Interviewer: The target is a DUF192 domain-containing protein from an unclassified Bordetella.

Target sequence: MAGPTHAQGITEPQAVLPKTQLSAGIHIIQAEVANSDETRQRGLMFRKRLDGNDGMLFVFERPDKQCFWMHNTPLPLSIAFIADDGTIVNIDDMAPETDDTHCSRKPVRYALEMAQGWFADHGISAGKKIDGLP

Starting antibody Fv, numbered sequentially along each chain: VH: QVKLVESGGGVVQPGRSLRLSCEASGFTFSDYYIHWVRQAPGKGLEWVAVITSVLGKTYYADSVKGRFTISRDNSKNTVFMQMDSLRAEDTAVYYCHRIEYKIGKEYYYWGQGTLVTVSS VL: DIQMTQSPSTLSASVGDRVTITCRASQSIEKFLAWYQQKAGKAPKLLIYKASNLGSGVPSRFSGSGSETDFTLTISSLQPDDVATYYCQQLPKTLRTFGQGTKVEIK

The two are predicted to dock like this:
Amino acid sequence: MAGPTHAQGITEPQAVLPKTQLSAGIHIIQAEVANSDETRQRGLMFRKRLDGNDGMLFVFERPDKQCFWMHNTPLPLSIAFIADDGTIVNIDDMAPETDDTHCSRKPVRYALEMAQGWFADHGISAGKKIDGLP
Amino acid sequence: QVKLVESGGGVVQPGRSLRLSCEASGFTFSDYYIHWVRQAPGKGLEWVAVITSVLGKTYYADSVKGRFTISRDNSKNTVFMQMDSLRAEDTAVYYCHRIEYKIGKEYYYWGQGTLVTVSS
Amino acid sequence: DIQMTQSPSTLSASVGDRVTITCRASQSIEKFLAWYQQKAGKAPKLLIYKASNLGSGVPSRFSGSGSETDFTLTISSLQPDDVATYYCQQLPKTLRTFGQGTKVEIK
Repeated sequence: MAGPTHAQGITEPQAVLPKTQLSAGIHIIQAEVANSDETRQRGLMFRKRLDGNDGMLFVFERPDKQCFWMHNTPLPLSIAFIADDGTIVNIDDMAPETDDTHCSRKPVRYALEMAQGWFADHGISAGKKIDGLP
Repeated sequence: QVKLVESGGGVVQPGRSLRLSCEASGFTFSDYYIHWVRQAPGKGLEWVAVITSVLGKTYYADSVKGRFTISRDNSKNTVFMQMDSLRAEDTAVYYCHRIEYKIGKEYYYWGQGTLVTVSS
Repeated sequence: DIQMTQSPSTLSASVGDRVTITCRASQSIEKFLAWYQQKAGKAPKLLIYKASNLGSGVPSRFSGSGSETDFTLTISSLQPDDVATYYCQQLPKTLRTFGQGTKVEIK
């Protein structure tokens, strides 16, 4: 049966994306990689679970200022904005289903979403490096 | 077709209550945020309230916080706004409104509006 | 709250003129700004989203520009059908505020 075309809005979670392993010091992260316009816009919208050290890594074609929101996103998240060299620029906590934007303080090549509090719980702050970035 | 139809407007005295309805069709109602926006006669647009999709969270403009309550009944495809302790400055056309976020495009939908008159 | 200030409040121009309306935000809203057209007795109609993207079915004589706090709506060649009131709106806060409006008239 033919499904709906791109004429419909985003109304369901996207399929689980290919994962990559990242690390922050000794801490291992299993991140789904969103590296296209569609996968980046969908992100974790409508997603109901994000377990343990699972996250989503947003990959941009070039460094730029990036802004994220929690539209249709019921999970509480934290976001780390990551420069081209893998250095975390800033980290924000984002409340579920808020449209307030959270932006990188500098141009970034990556953004990493984890369950809210994950970075603080693992002692990870701005200035720390993320390894394994594509 | 996406359709939003407001009802329940009327003339009321200050201090009284009124309940507005916005009946939706042509889309999966439960998946979308629904907003109320109002416009006093001869004046500009003012955002009033929103109810979210998944969690049903509610947010209000300061001018109505504590007096207005937005709610939704997904089984009836309807958003309500209970307006208590009405004031003359609440006199306006009330629109319900939603935005559809597609890949690379956004679509904005408005109802026709319902007039609320609070006369002192 | 983010305050949105439009100017001018009223603008009179001739058919064919380039028309410019400005909107200033009290703090940065990046580029998350919409422009609306509203004709008397009608609901608002989207013209521009994200500061510069043309809404569906909107004539190409409309354009938007700007970022951070200063934004512009331009009508490259004013037409009689463009007589209306125009509003900007900020979107990066859940409490979405509008500018006070700009009424555009034909001389």

Designer: Every structure and binding outcome here is computed, not measured.

Interviewer: What happens with heavy-chain K57V and light-chain E30S?

Designer: Heavy-chain Lys57 hydrogen-bonds to the backbone of target Pro96. Light-chain Glu30 forms a salt bridge with target Lys65 and rests against Cys67 and Cys103. Predicted affinity falls, so the starting design remains the running best. Val57 only grazes target Glu97, and Ser30 makes no lasting contact. Either lost interaction could be responsible.

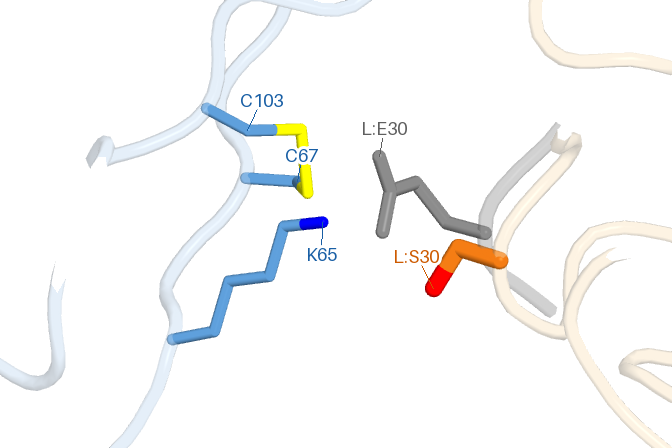
Light-chain E30S, with the old side chain gray, the new one orange, and target Lys65, Cys67 and Cys103 blue. Dashes in these pictures mark polar contacts in a single prediction; some don't hold up in repeat predictions, and the text doesn't count them.

Interviewer: And heavy-chain D31N?

Designer: Asp31 lies against target Thr11. The substitution is computed to be unfavorable and is dropped. Asn31 keeps that contact, hydrogen-bonds to the Thr11 backbone and reaches target Phe46, so local contacts don't explain the result. Shifts elsewhere, including a lost hydrogen bond between light-chain Thr94 and target Asp100, might contribute.

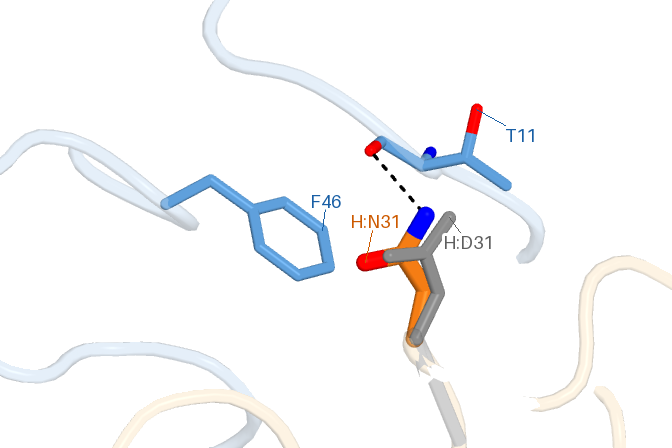
Heavy-chain D31N with target Thr11 and Phe46.

Interviewer: What about heavy-chain V54L with light-chain L91K?

Designer: Heavy-chain Val54 touches target Phe46, Pro74 and Glu97, while light-chain Leu91 just brushes target Asp99. Predicted binding is stronger, and this variant becomes the running best. Leu54 sits against target Phe46, Asn72 and Pro74, keeping its backbone hydrogen bond to Glu97. Lys91 remains marginal, and light-chain Thr94 gains a bond to the target's Asp100 backbone. Leucine may fill the nonpolar patch better, but neither substitution is tested alone.

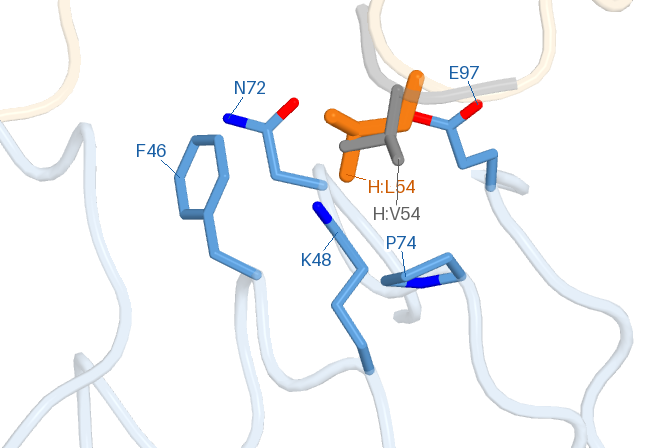
Heavy-chain V54L with target Phe46, Asn72, Pro74 and Glu97.

Interviewer: How do heavy-chain K102S and I103P fare?

Designer: Lys102 lies along target Gln8 and Gly9, and Ile103 against target Ile10, Glu38 and Gln41. The pair underperforms in silico and is set aside. Ser102 retains a backbone hydrogen bond to target Gln41, but Pro103 hardly reaches that residue. Lost packing is a likely cause, and proline may also constrain the loop.

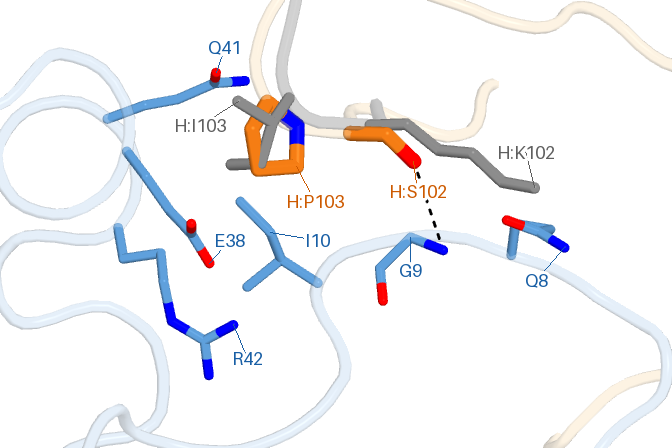
Heavy-chain K102S and I103P with target Gln8, Gly9, Ile10, Glu38 and Gln41.

Interviewer: What does light-chain E30S do alone?

Designer: Glu30 still pairs with target Lys65 beside the two cysteines. Predicted affinity falls sharply, leaving the running best unchanged. The variant cannot be placed reliably on the target. Short, uncharged serine presumably cannot replace the salt bridge, though the contacts don't explain why the earlier pairing with heavy-chain K57V suffers less.

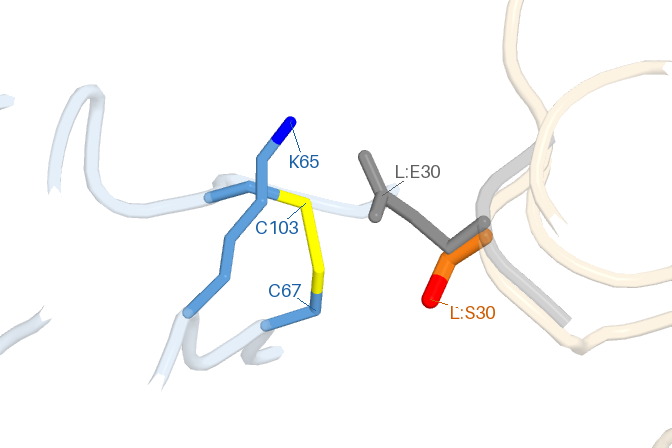
Light-chain E30S, overlaid on the earlier design's pose, with target Lys65, Cys67 and Cys103.

Interviewer: And heavy-chain D31E with I103H?

Designer: Asp31 touches target Thr11, and Ile103 meets target Ile10, Glu38 and Gln41. The combination is predicted to be strongly deleterious and is discarded. No dependable binding pose emerges. Histidine's polar ring may fit poorly where isoleucine sits, but the longer glutamate could also matter.

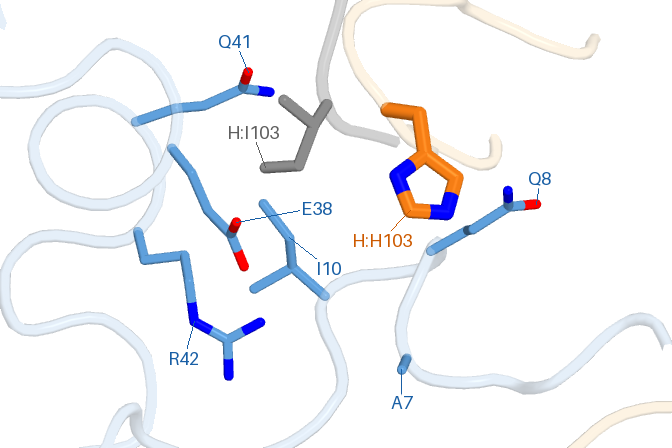
Heavy-chain I103H, overlaid on the earlier design's pose, with target Ile10, Glu38 and Gln41.

Interviewer: What comes of heavy-chain Y59K and light-chain F32I?

Designer: Heavy-chain Tyr59 hydrogen-bonds to the backbone of target Glu97, and light-chain Phe32 leans on target Cys67. Predicted binding is weaker, so neither is kept. Lys59 finds no stable partner, and Ile32 only skims target Thr101. Heavy-chain Tyr33 picks up a bond to the Glu97 backbone, apparently too little to make up for two aromatic side chains.

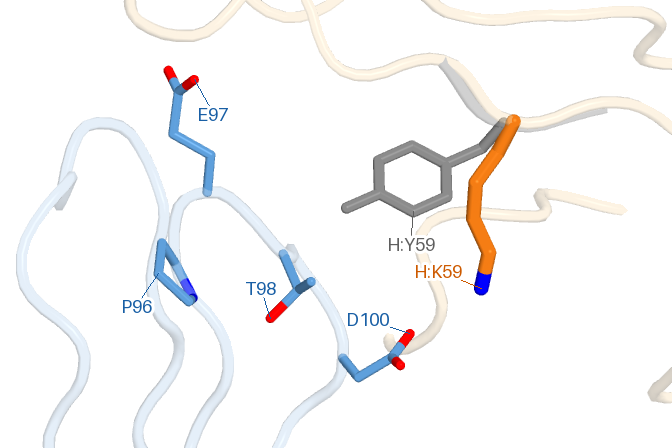
Heavy-chain Y59K with target Pro96, Glu97, Thr98 and Asp100.

Interviewer: How about heavy-chain K57H with light-chain T94I?

Designer: Heavy-chain Lys57 bonds to the target's Pro96 backbone, while light-chain Thr94 hydrogen-bonds with target Asp99 and Asp100. This variant is computed to be highly unfavorable and is dropped. Its placement is uncertain. Isoleucine lacks the hydroxyl that threonine offers this acidic loop, a plausible cost, although histidine's shorter reach may contribute.

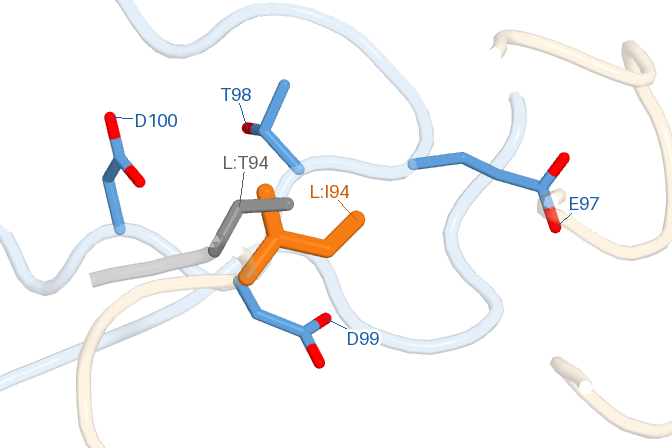
Light-chain T94I, overlaid on the earlier design's pose, with target Glu97 through Asp100.

Interviewer: And light-chain E30S together with P92A?

Designer: Glu30 pairs with target Lys65, and Pro92 rests on target Thr101, their backbones hydrogen-bonded. Predicted binding is much weaker, and the running best stands. There is no trustworthy pose to inspect. Since E30S alone causes a large predicted loss, this says little about alanine at position 92.

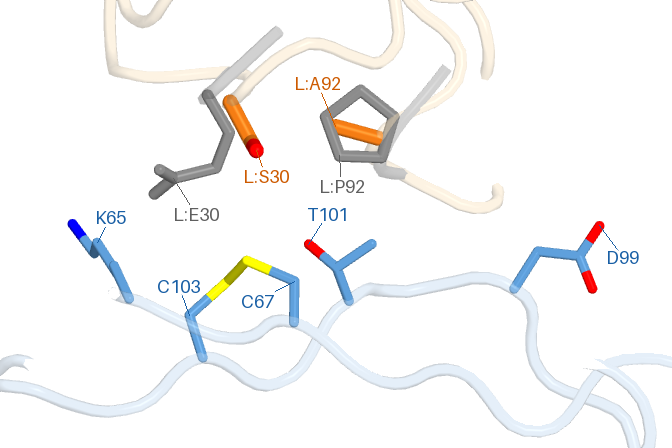
Light-chain E30S and P92A, overlaid on the earlier design's pose, with target Lys65, Cys67, Thr101 and Cys103.

Interviewer: What do heavy-chain E100L and Y101D do?

Designer: Glu100 touches target Gly9, and Tyr101 nestles against target Trp69 and His71. The variant underperforms badly in silico and is not kept. It has no reliable pose. A small, charged aspartate probably cannot replace tyrosine against those rings, but its effect cannot be separated from the leucine's.

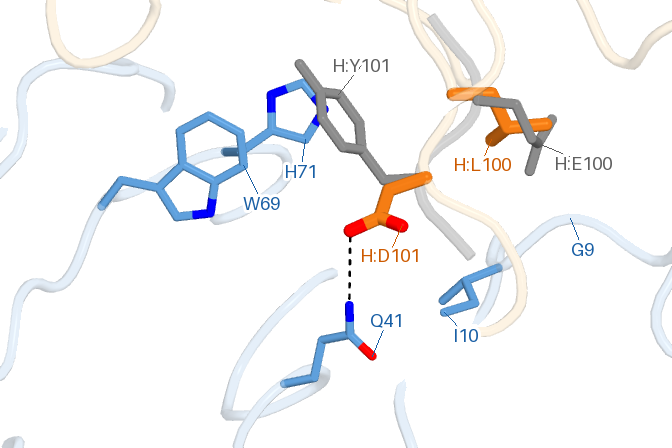
Heavy-chain E100L and Y101D with target Gly9, Trp69 and His71.

Interviewer: What about heavy-chain K105I with light-chain P92N?

Designer: Heavy-chain Lys105 has no persistent target contact, while light-chain Pro92 meets target Thr101. Predicted affinity rises substantially, and both substitutions join the running best. Asn92 preserves the bond between backbones and adds a side-chain hydrogen bond to Thr101. Nearby, light-chain Lys93 and Arg96 settle against target Asp100 and Asp99, respectively. An amide plausibly suits this polar loop, although Ile105, also without a persistent contact, could help indirectly.

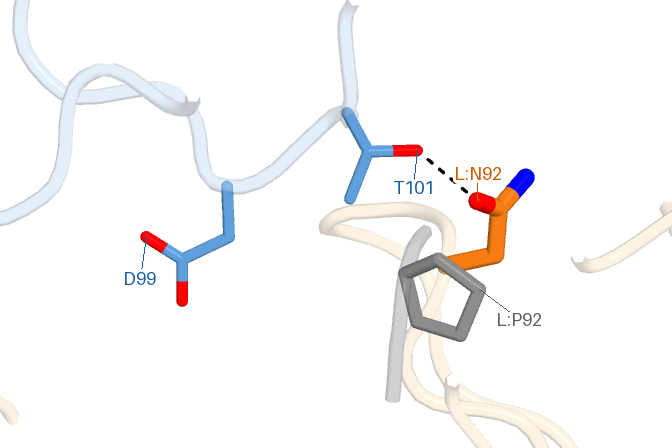
Light-chain P92N with target Asp99 and Thr101.

Interviewer: And heavy-chain K102A?

Designer: Lys102 now bonds to the backbone of target His6 and lies along Gln8 and Gly9. The substitution is predicted to be beneficial and is carried forward. Ala102 touches target Ala7, and its backbone bonds to target Gln41. Heavy-chain Glu100 gains a hydrogen bond to target His6, heavy-chain Tyr107 gains one to the Ala7 backbone, and heavy-chain Ile103 meets target Ile10. The smaller side chain may let the target's N-terminal stretch settle closer. That also casts suspicion on proline in the earlier K102S and I103P pair.

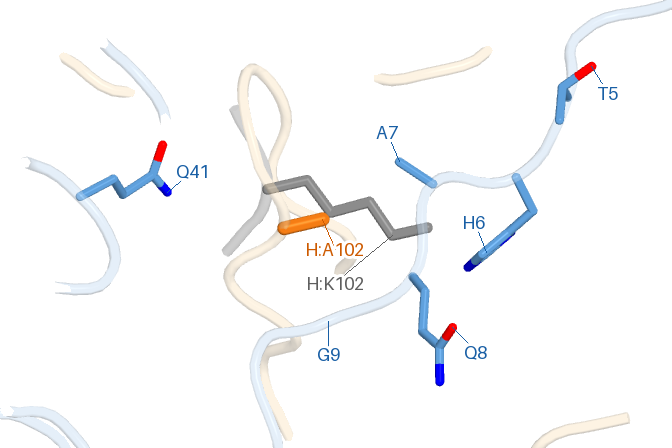
Heavy-chain K102A with target Thr5 through Gly9 and Gln41.

Interviewer: How do light-chain E30L and K93H fare?

Designer: Glu30 engages target Lys65, Cys67 and Cys103, and Lys93 touches target Asp100. Predicted affinity falls steeply, so both are rejected. Neither new side chain holds a target contact, and some heavy-chain contacts disappear too. Leucine, like serine, lacks a negative charge, which again suggests the salt bridge matters, though His93 may share the blame.

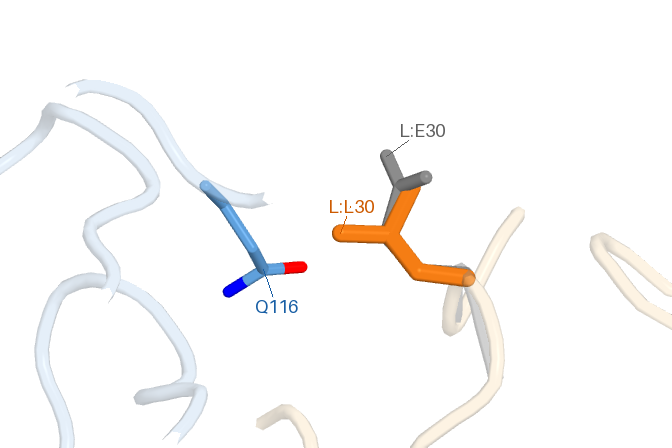
Light-chain E30L, with the old binder overlaid on the new pose, and target Gln116.

Interviewer: What happens with heavy-chain Y33T and Y59D?

Designer: Tyr33 contacts target His71, Asn72 and Glu97, bonding to the Asn72 backbone. Tyr59 bonds to the target's Glu97 backbone and touches Thr98. The pair is computed to be very unfavorable and is dropped. Neither replacement maintains contact. Both are probably too short, and aspartate may also be repelled by the acidic loop.

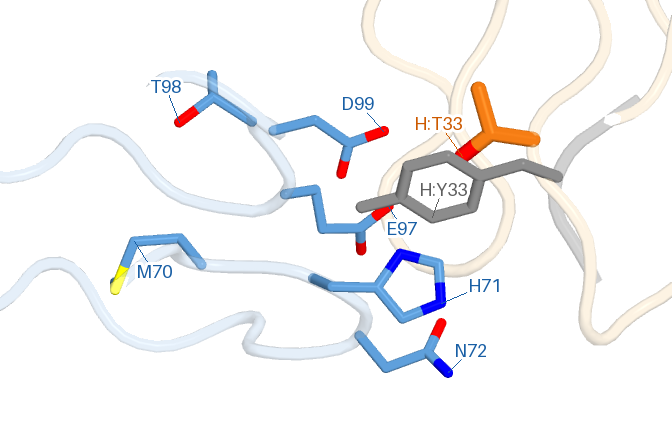
Heavy-chain Y33T with target His71, Asn72 and Glu97.

Interviewer: Which design comes out best overall?

Designer: The one carrying heavy-chain V54L, K102A and K105I with light-chain L91K and P92N. Its predicted binding is far stronger than the starting design's, and its interface is modelled with confidence.

Final sequence: VH: QVKLVESGGGVVQPGRSLRLSCEASGFTFSDYYIHWVRQAPGKGLEWVAVITSLLGKTYYADSVKGRFTISRDNSKNTVFMQMDSLRAEDTAVYYCHRIEYAIGIEYYYWGQGTLVTVSS VL: DIQMTQSPSTLSASVGDRVTITCRASQSIEKFLAWYQQKAGKAPKLLIYKASNLGSGVPSRFSGSGSETDFTLTISSLQPDDVATYYCQQKNKTLRTFGQGTKVEIK

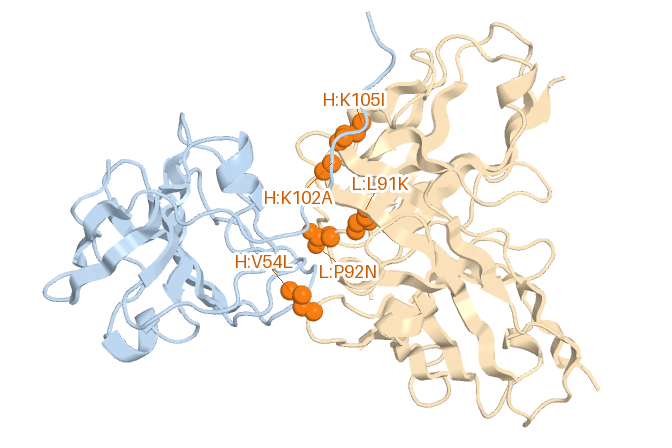
The whole final complex, with the target pale blue, the binder pale orange and side chains that differ from the start as orange spheres.

Interviewer: So what does this target want from a binder?

Designer: The predictions favor hydrogen-bonding partners along the target's acidic loop from Glu97 to Thr101. Heavy-chain Thr52, Ser53 and Tyr59 and light-chain Asn92 and Thr94 supply them, while light-chain Arg96 pairs with target Asp99. They also favor a negative charge at light-chain position 30, facing target Lys65.

For packing, they favor aromatic rings at heavy-chain positions 33 and 101, around target Trp69, His71 and Asn72, and at light-chain position 32, by target Cys67. Aliphatic side chains appear to suit heavy-chain position 54, by target Phe46 and Pro74, and heavy-chain position 103, by target Ile10, with a small alanine next door at 102.

The clearest thing to avoid is removing light-chain Glu30. The predictions also argue against shortening the contacting tyrosines or losing the hydroxyl of light-chain Thr94, though those lessons come only from paired substitutions.